The target is a nucleotidyltransferase domain-containing protein from Streptomyces. Its site spans beta strands and neighboring helices and loops, mixing hydrophobic side chains with several arginines.

Target sequence: MSDQEAAMAQARRLVEELFPHALGAVLGGSVAQGRATPASDLDIGVLLPDSAGSGRQVIRHDGRLVELFLNAVGDIPRFFEWDRARRRATVVFVYAHGVIVMVM

The starting design is an 82-residue minibinder: MTKEEIREIAKEKLADLEAGKVVLSPDFGPFWVDVEEYENDKEYRKAAFNSFVGELYNYLGEEDYEDVEEFLEELKEEVERR

Co-folded model of the target and the binder:
């Protein structure tokens, strides 16, 4: 299994275990760009129902550092508008350049 | 915003981060760290600090980046020396 395939499988497992009500998830960062190693940090965008709220967190999962971008679906237009207005691509970059690992 | 004001904001937000939770602005939602991991694991602390830097840039205007970047590099070195 390639390093990229392993990272995608881990991201999918993480989302299924920690966010069972997720609407979708995207793996970004170095993994999405094909530069993954077994030690690469994971950047995961998790699309959530509005009841869960939005946030950002760093965790360790199966020994690997993971940055979570937790986005309630109702907040997505506001985050994209904010990114566009400030010419920053924080949320947009994760979802626009990421690899889909879950869709419900 | 002056350099001094930017530095005070960054220090305040870093202290919030190290206490286990920071809210940089209503538009981003809360930012969480695991305090035990942050205090005891250099790799976790580095990852959490890099993520915090990204959120701090979202708080600041684009014209302030150069003034902030030097300061944030100094903070990064201090955090990594722990």
């Amino acid at each position: 299994m390639s390093d990229q395939e392993a990272a995608m499988a881990q991201a999918r497992r993480l989302v299924e275990e920690l966010f069972p009500h997720a609407l979708g998830a995207v793996l970004g960062g170095s993994v999405a760009q094909g530069r993954a190693t077994p030690a690469s940090d994971l950047d995961i965008g998790v699309l959530l129902p509005d009841s869960a709220g939005s946030g950002r967190q760093v965790i360790r999962h199966d020994g690997r550092l993971v940055e979570l971008f937790l986005n309630a679906v109702g907040d997505i237009p506001r985050f994209f508008e904010w990114d566009r207005a400030r010419r920053r691509a924080t949320v947009v970059f994760v979802y626009a350049h990421g690899v889909i690992v879950m869709v419900m | 915003m002056t350099k001094e004001e930017i530095r005070e904001i960054a220090k305040e937000k870093l202290a919030d981060l190290e206490a286990g939770k920071v809210v940089l602005s209503p538009d981003f939602g809360p930012f969480w760290v695991d305090v035990e991991e942050y205090e005891n694991d250099k790799e976790y602390r580095k990852a959490a600090f890099n993520s915090f830097v990204g959120e701090l840039y979202n708080y600041l205007g684009e014209e302030d980046y150069e003034d902030v970047e030097e300061f944030l590099e100094e903070l990064k070195e201090e955090v990594e020396r722990r």

All structures and outcomes here come from computation, not measurement. Each trial mutates the best design so far, initially this starting binder.

Binder Tyr44 hydrogen-bonds to the target's Val58 backbone and rests against Val58, Ile59 and Leu65. Does tyrosine 44 to isoleucine leave predicted binding increased, decreased or unchanged? Decreased. No reliable binding pose emerges, plausibly because isoleucine lacks both the ring's reach and the hydroxyl. Tyrosine stays.

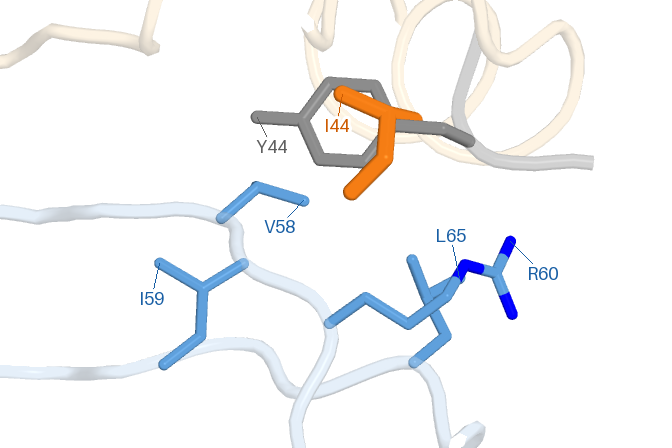
Tyrosine 44 to isoleucine, with the old side chain gray, the new one orange, and target Val58, Ile59, Arg60 and Leu65 blue. Throughout, dashed lines are the polar contacts of just the one model drawn; the text goes by what most predictions agree on, which may be fewer bonds.

Binder Phe31 touches target Arg56, Glu37 and Asp41 form salt bridges with target Arg60, and Tyr57 contacts target Arg88. Do phenylalanine 31 to leucine, glutamate 37 to aspartate, aspartate 41 to asparagine and tyrosine 57 to tryptophan make the modelled binder stickier? No, far less sticky, and they are dropped. The pose is uncertain; weaker charge pairing with Arg60 may contribute.

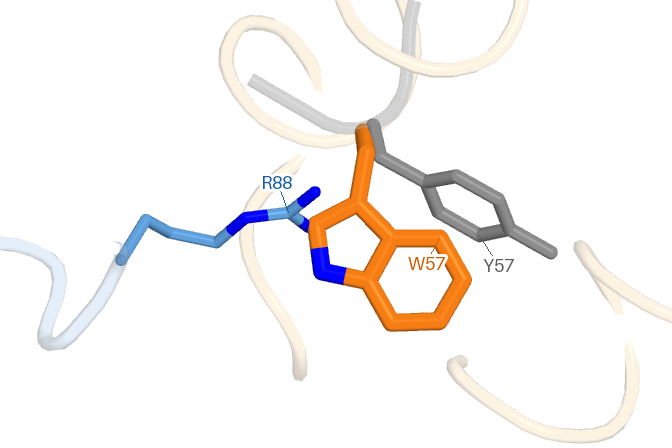
Tyrosine 57 to tryptophan near target Arg88, overlaid on the earlier pose.

Binder Leu60 only grazes target Arg86. Is leucine 60 to glutamine harmful or helpful to the predicted complex? Harmful, so leucine stays. No dependable pose results, and so faint a contact does not explain the loss. A polar replacement might unsettle the binder's own fold.

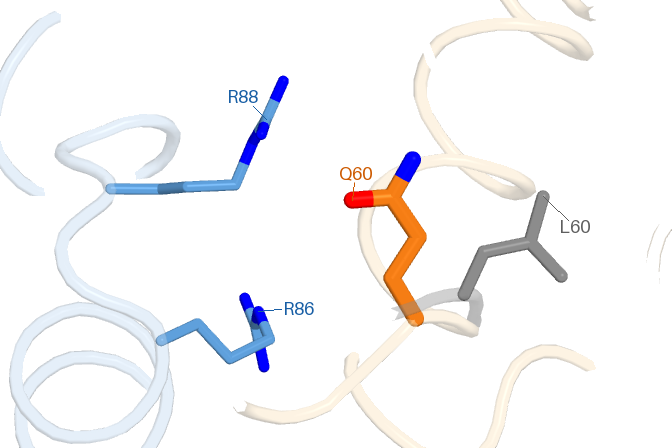
Leucine 60 to glutamine near target Arg86 and Arg88.

Target Arg56 bonds to binder Pro30 through the backbone and to Glu55 by charge, while binder Asp41 and Tyr44 hold the stretch from Val58 to Arg60. How does predicted binding respond to proline 30 to valine, aspartate 41 to alanine, tyrosine 44 to tryptophan and glutamate 55 to glutamine? It decreases sharply, and the set is discarded. The binder cannot be placed reliably, perhaps because salt-bridging charges and the tyrosine hydroxyl disappear together.

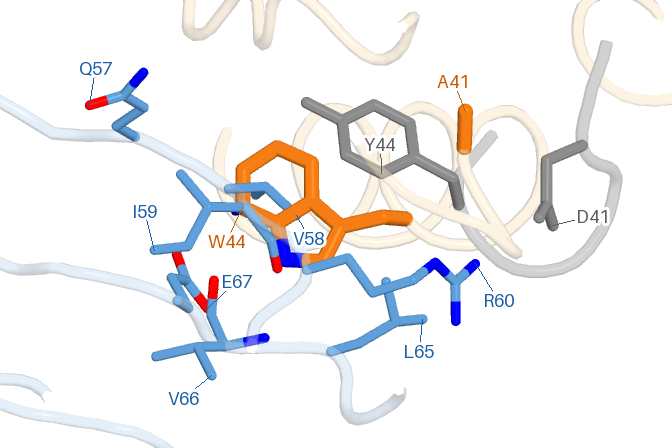
Tyrosine 44 to tryptophan and aspartate 41 to alanine, overlaid on the earlier pose near target Val58, Ile59, Arg60 and Leu65.

Binder Ser51 hydrogen-bonds to target Arg56 and Glu67, and shares a helix with Tyr44 and Glu55, the partners of target Val58 and Arg56. Are tyrosine 44 to isoleucine, serine 51 to histidine and glutamate 55 to glutamine expected to make the binder stickier? No, much less sticky, with no clear pose, and none is kept. The isoleucine is unfavorable alone, and histidine may add crowding.

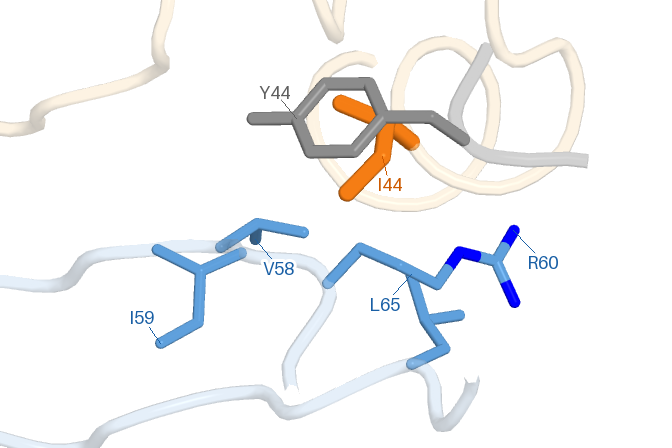
Tyrosine 44 to isoleucine beside target Val58, Ile59, Arg60 and Leu65.

In a binder loop, Asp27 pairs with target Arg78 and joins Phe28 against target Trp82. Binder Ser51 bonds to Arg56 and Glu67, and Gly61 brushes target Arg86. Are aspartate 27 to proline, phenylalanine 28 to leucine, serine 51 to alanine and glycine 61 to proline harmful or helpful? Neither; the prediction is roughly neutral, and they are not adopted. Pro27 and Leu28 reach target Phe79, and Leu28 makes a backbone bond with target Gly55. These gains may offset hydrogen bonds lost at binder position 51 and Trp32.

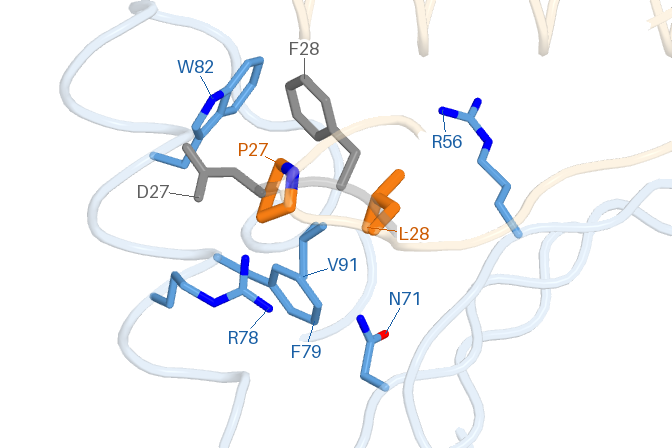
Phenylalanine 28 to leucine and aspartate 27 to proline near target Arg78, Phe79 and Trp82.

Binder Asp27 and Phe28 thus still lie on target Trp82, with Glu55 paired to target Arg56. Is computed binding increased, decreased or unchanged by aspartate 27 to tyrosine, phenylalanine 28 to asparagine and glutamate 55 to glutamine? Essentially unchanged, so the starting design stands. Tyr27 and Gln55 preserve packing on Trp82 and Arg56, while Asn28 makes only glancing contacts. The salt bridges at binder positions 27 and 55 appear dispensable here.

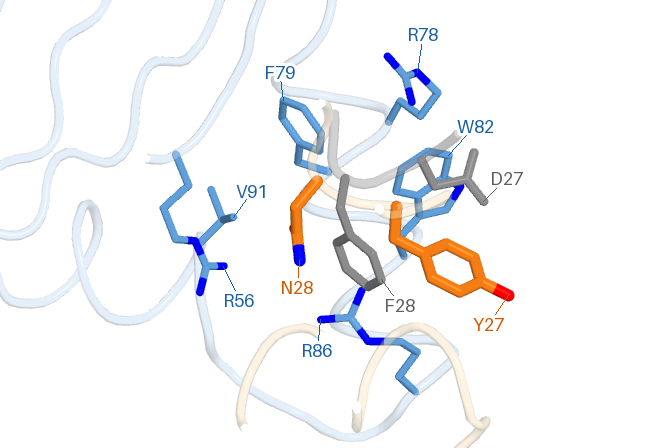
Phenylalanine 28 to asparagine and aspartate 27 to tyrosine near target Arg78, Phe79 and Trp82.

Binder Asp27 engages target Arg78, while Pro30 and Glu55 engage target Arg56. Do aspartate 27 to lysine, proline 30 to glycine and glutamate 55 to histidine make the modelled binder stickier? No, about equally sticky, and they are set aside. Lys27 leans on target Trp82, Gly30 makes backbone bonds with target Ser54 and Arg56, and His55 hardly meets Arg56. Backbone pairing needs no particular side chain, which may explain the tolerance at position 30.

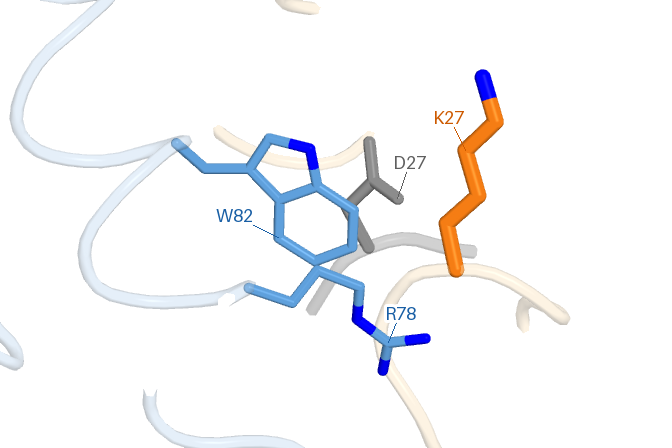
Aspartate 27 to lysine beside target Arg78 and Trp82.

Binder Gly54 skims target Arg88 and Tyr65 hydrogen-bonds to it, while Asp27 and Glu55 retain their salt bridges. Are aspartate 27 to tyrosine, glycine 54 to tyrosine, glutamate 55 to aspartate and tyrosine 65 to glutamate harmful or helpful to the computed complex? Neither, and they are not retained. Tyr27 meets target Phe79 and Trp82, and Tyr54 meets target Arg56 and Thr90. This packing may balance the hydrogen bonds lost at binder Trp32 and position 65.

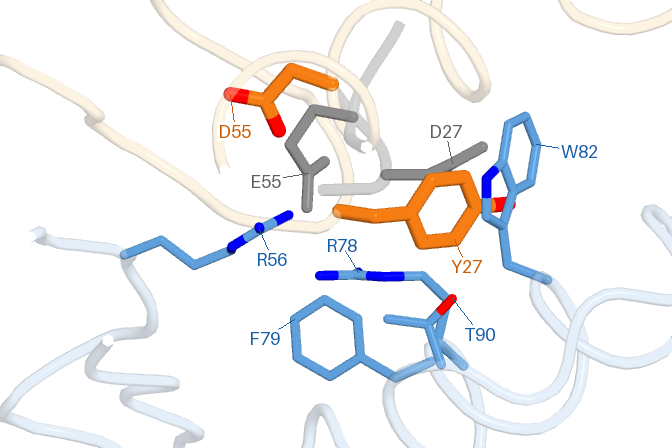
Aspartate 27 to tyrosine and glutamate 55 to aspartate near target Arg56, Arg78, Phe79 and Trp82.

Binder Ser51 links its helix to target Arg56 and Glu67. Does serine 51 to glycine increase predicted binding, decrease it or leave it unchanged? It decreases it, leaving the pose unresolved, so serine stays. Alanine also lacks the hydroxyl yet is tolerated in an earlier combination, so glycine's tendency to loosen helices may be part of the cost.

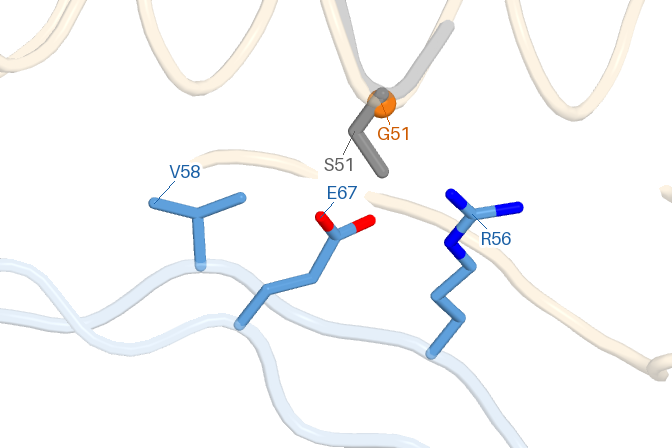
Serine 51 to glycine near target Arg56, Val58 and Glu67.

Binder Asn58 hydrogen-bonds to target Arg88 and, through its backbone, to Arg86. Is asparagine 58 to tyrosine predicted to make the binder stickier? Yes, stickier, and this becomes the best design so far. Tyr58 gives up the Arg88 bond but packs against target Asp83 and Thr90 and hydrogen-bonds to Asp83 and the Phe79 backbone. Binder Trp32 also gains a backbone bond with target Val58. A long ring with a polar tip seems to reach a part of the target helix that asparagine cannot.

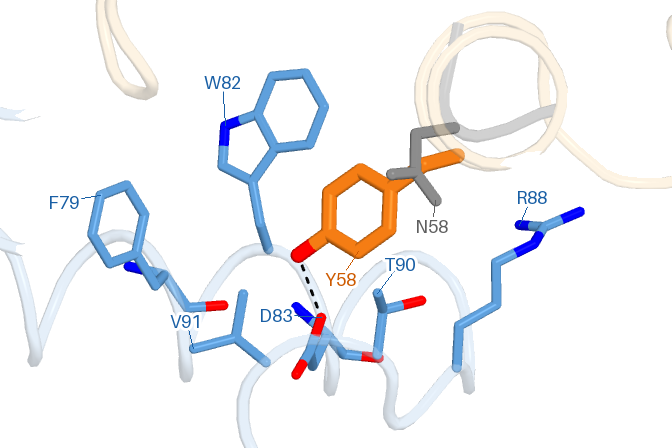
Asparagine 58 to tyrosine among target Phe79, Trp82, Asp83 and Thr90.

Now binder Asp27 pairs with target Arg78, Phe31 lies along target Arg56 to Val58, Glu37 grazes target Arg60, and Gly54 has no lasting contact. Are aspartate 27 to proline, phenylalanine 31 to leucine, glutamate 37 to leucine and glycine 54 to aspartate harmful or helpful? Helpful in the prediction, and all are carried forward. Pro27 sits on target Phe79 and Trp82, Leu31 keeps only Arg56, and Leu37 and Asp54 find no consistent partner. Binder Ala47 gains contact with target Leu65. Proline's nonpolar ring may suit the aromatic patch, but its contribution is not isolated.

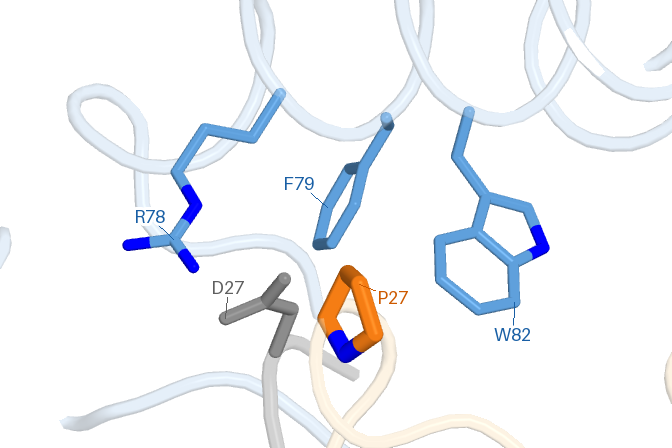
Aspartate 27 to proline beside target Arg78, Phe79 and Trp82.

Binder Glu55 packs and pairs with target Arg56, Leu56 has no regular partner, and Glu62 brushes target Arg87 and Arg88. How does computed binding change with glutamate 55 to isoleucine, leucine 56 to methionine and glutamate 62 to aspartate? It increases, and all three are kept. Ile55 still packs against Arg56, while Met56 and Asp62 make little contact. Elsewhere, binder Pro27 reaches target Asp75, Leu37 meets target Arg60, and Asp54 forms a salt bridge with target Arg88, though Tyr58 leaves target Thr90. The gain may come from this wider resettling.

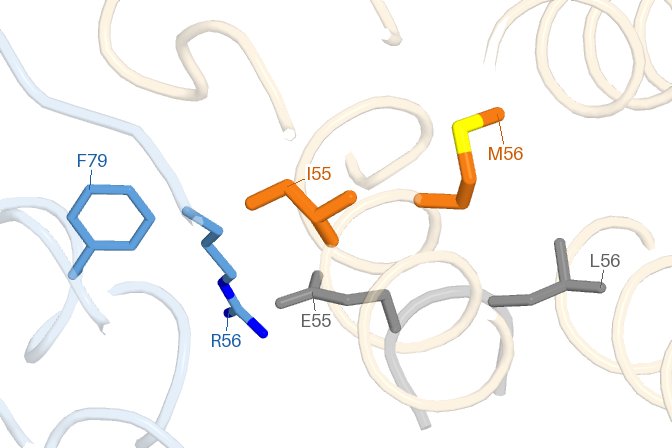
Glutamate 55 to isoleucine and leucine 56 to methionine, with target Arg56 and Phe79.

Binder Tyr44 still bonds to the target's Val58 backbone and covers Val58, Ile59 and Leu65. Does tyrosine 44 to asparagine make the modelled binder stickier? No, far less sticky, and it is rejected. Asn44 retains only Leu65. Since isoleucine also falls short, the position seems to need tyrosine's combination of reach, packing surface and hydrogen bonding.

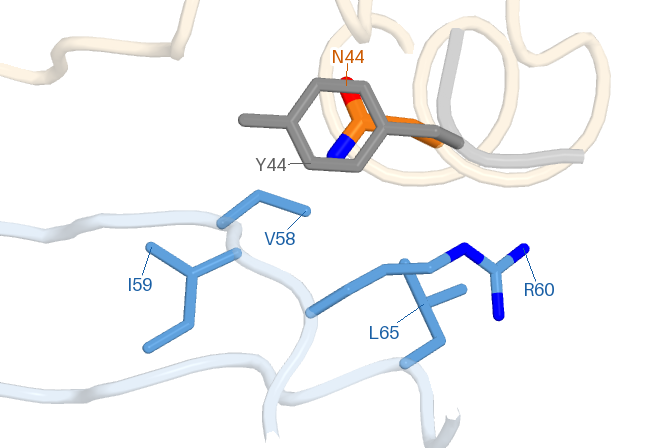
Tyrosine 44 to asparagine near target Val58, Ile59, Arg60 and Leu65.

Binder Leu31 rests on target Arg56, Glu43 skims target Arg60 and Leu65, Ala48 skims target Val58, and Glu63 has no stable contact. Are leucine 31 to phenylalanine, glutamate 43 to threonine, alanine 48 to serine and glutamate 63 to glutamine harmful or helpful to the predicted complex? Very harmful, and they are dropped. With no trustworthy pose, contacts explain little, though threonine and serine could weaken the helix carrying Tyr44.

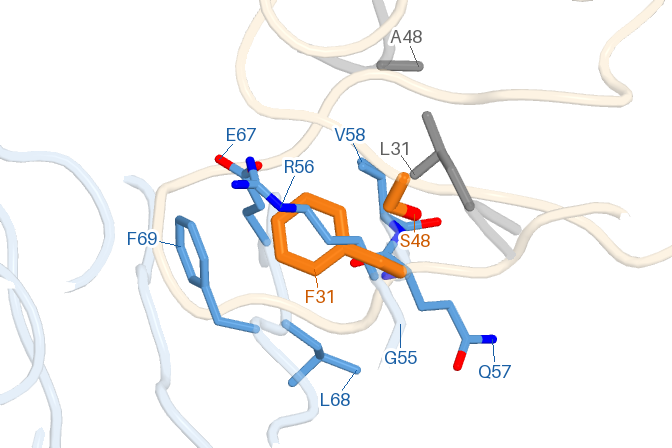
Leucine 31 to phenylalanine and alanine 48 to serine, overlaid on the earlier pose near target Arg56, Val58 and Glu67.

From that same helix, binder Ile55 leans on target Arg56. Does isoleucine 55 to proline leave expected binding increased, decreased or unchanged? Decreased, so isoleucine stays. Pro55 loses the contact, Asp54 loses packing on Arg56 and a bond to target Thr90, and Leu37 leaves target Arg60. Several other residues are tolerated here in combinations, suggesting that proline distorts the helix.

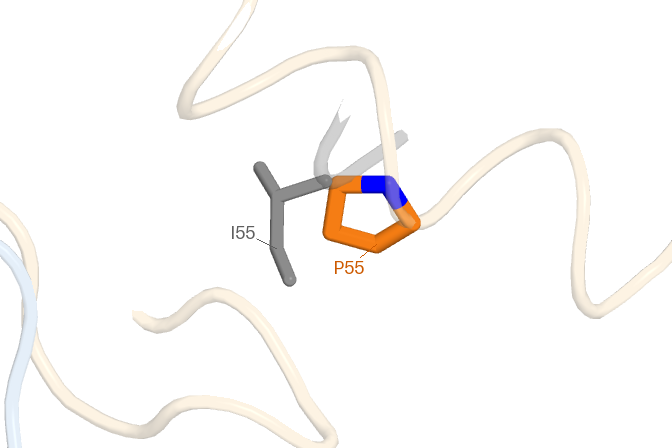
Isoleucine 55 to proline, with the old binder overlaid on the new pose.

Binder Asp41, Ala47, Ser51 and Tyr57 contact target Arg60, Leu65, Glu67 and Arg88, respectively. Are aspartate 41 to alanine, alanine 47 to serine, serine 51 to alanine and tyrosine 57 to phenylalanine predicted to make the binder stickier? No, much less sticky, and none is adopted. No convincing pose remains. Removing a salt bridge and a hydrogen bond while putting a polar group by Leu65 may be too much at once.

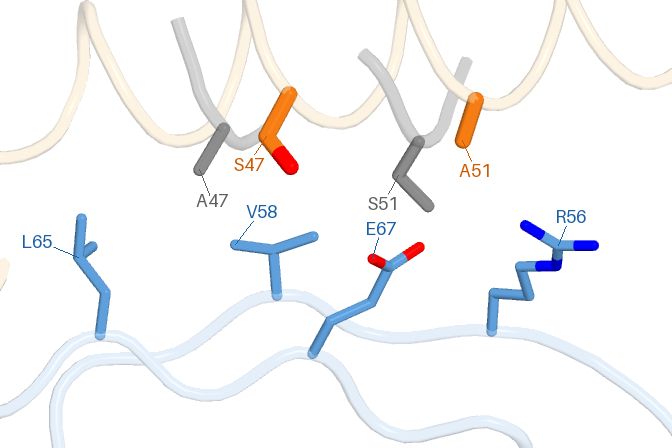
Serine 51 to alanine and alanine 47 to serine, overlaid on the earlier pose near target Arg56, Val58, Leu65 and Glu67.

Binder Glu43 lightly touches target Arg60 and Leu65. Is glutamate 43 to aspartate harmful or helpful to the modelled complex? Neither; it is roughly neutral, and glutamate stays. Asp43 makes the same faint contacts with the same charge, so length probably matters little here.

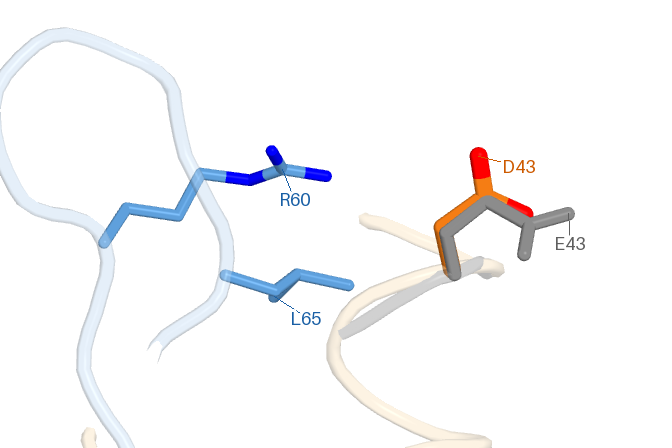
Glutamate 43 to aspartate near target Arg60 and Leu65.

Binder Pro27 nestles against target Asp75, Arg78, Phe79 and Trp82, Tyr44 bonds to target Val58, and the Gly61 backbone bonds to target Arg86. What happens to predicted binding with proline 27 to histidine, tyrosine 44 to methionine and glycine 61 to serine? It decreases greatly, and the set is discarded. The pose is uncertain. Losing Tyr44 is a likely cause given the single mutations there, though the others may contribute.

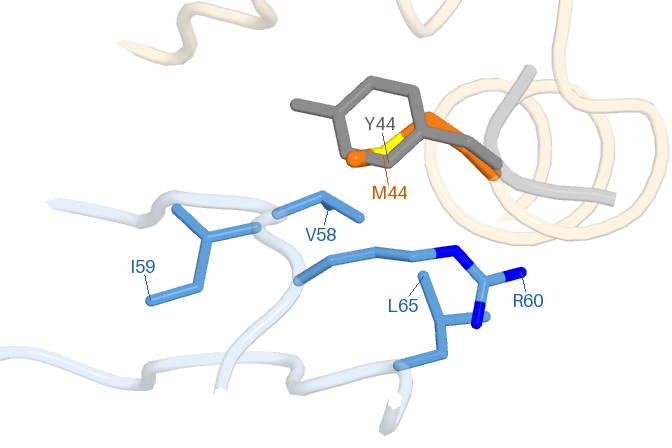
Tyrosine 44 to methionine beside target Val58, Ile59, Arg60 and Leu65.

The best design overall carries Pro27, Leu31, Leu37, Asp54, Ile55, Met56, Tyr58 and Asp62. It is predicted to bind far better than the start, with a confidently modelled interface.

Final sequence: MTKEEIREIAKEKLADLEAGKVVLSPPFGPLWVDVELYENDKEYRKAAFNSFVDIMYYYLGDEDYEDVEEFLEELKEEVERR

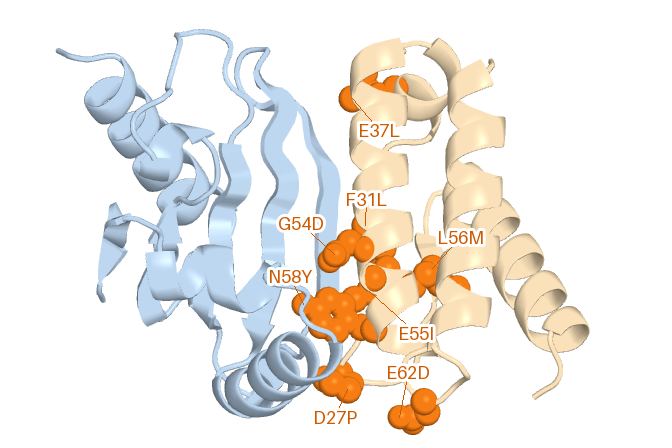
The final complex, with the target pale blue, the binder pale orange, and side chains that differ from the start as orange spheres.

The predictions favor a binder anchored by two tyrosines, each supported by single mutations. Tyr44 covers target Val58, Ile59 and Leu65 while bonding to the strand's backbone. Tyr58 packs among target Phe79, Trp82 and Val91 and bonds to Asp83. Between them, the favored helix offers small Ala47 to target Leu65, the Ser51 hydroxyl to target Glu67, acidic Asp54 to target Arg56 and Arg88, and nonpolar Ile55 to Arg56.

Around this helix, the best model pairs the backbone of binder Pro30 and Trp32 with the target strand, sets nonpolar Pro27 and Phe28 on target Phe79 and Trp82, and meets target Arg60 with Leu37 and acidic Asp41, though none of these is tested alone. The predictions disfavor replacing Tyr44, putting glycine at position 51 or proline at 55, and exchanging Leu60 for polar glutamine, even though that leucine scarcely meets the target.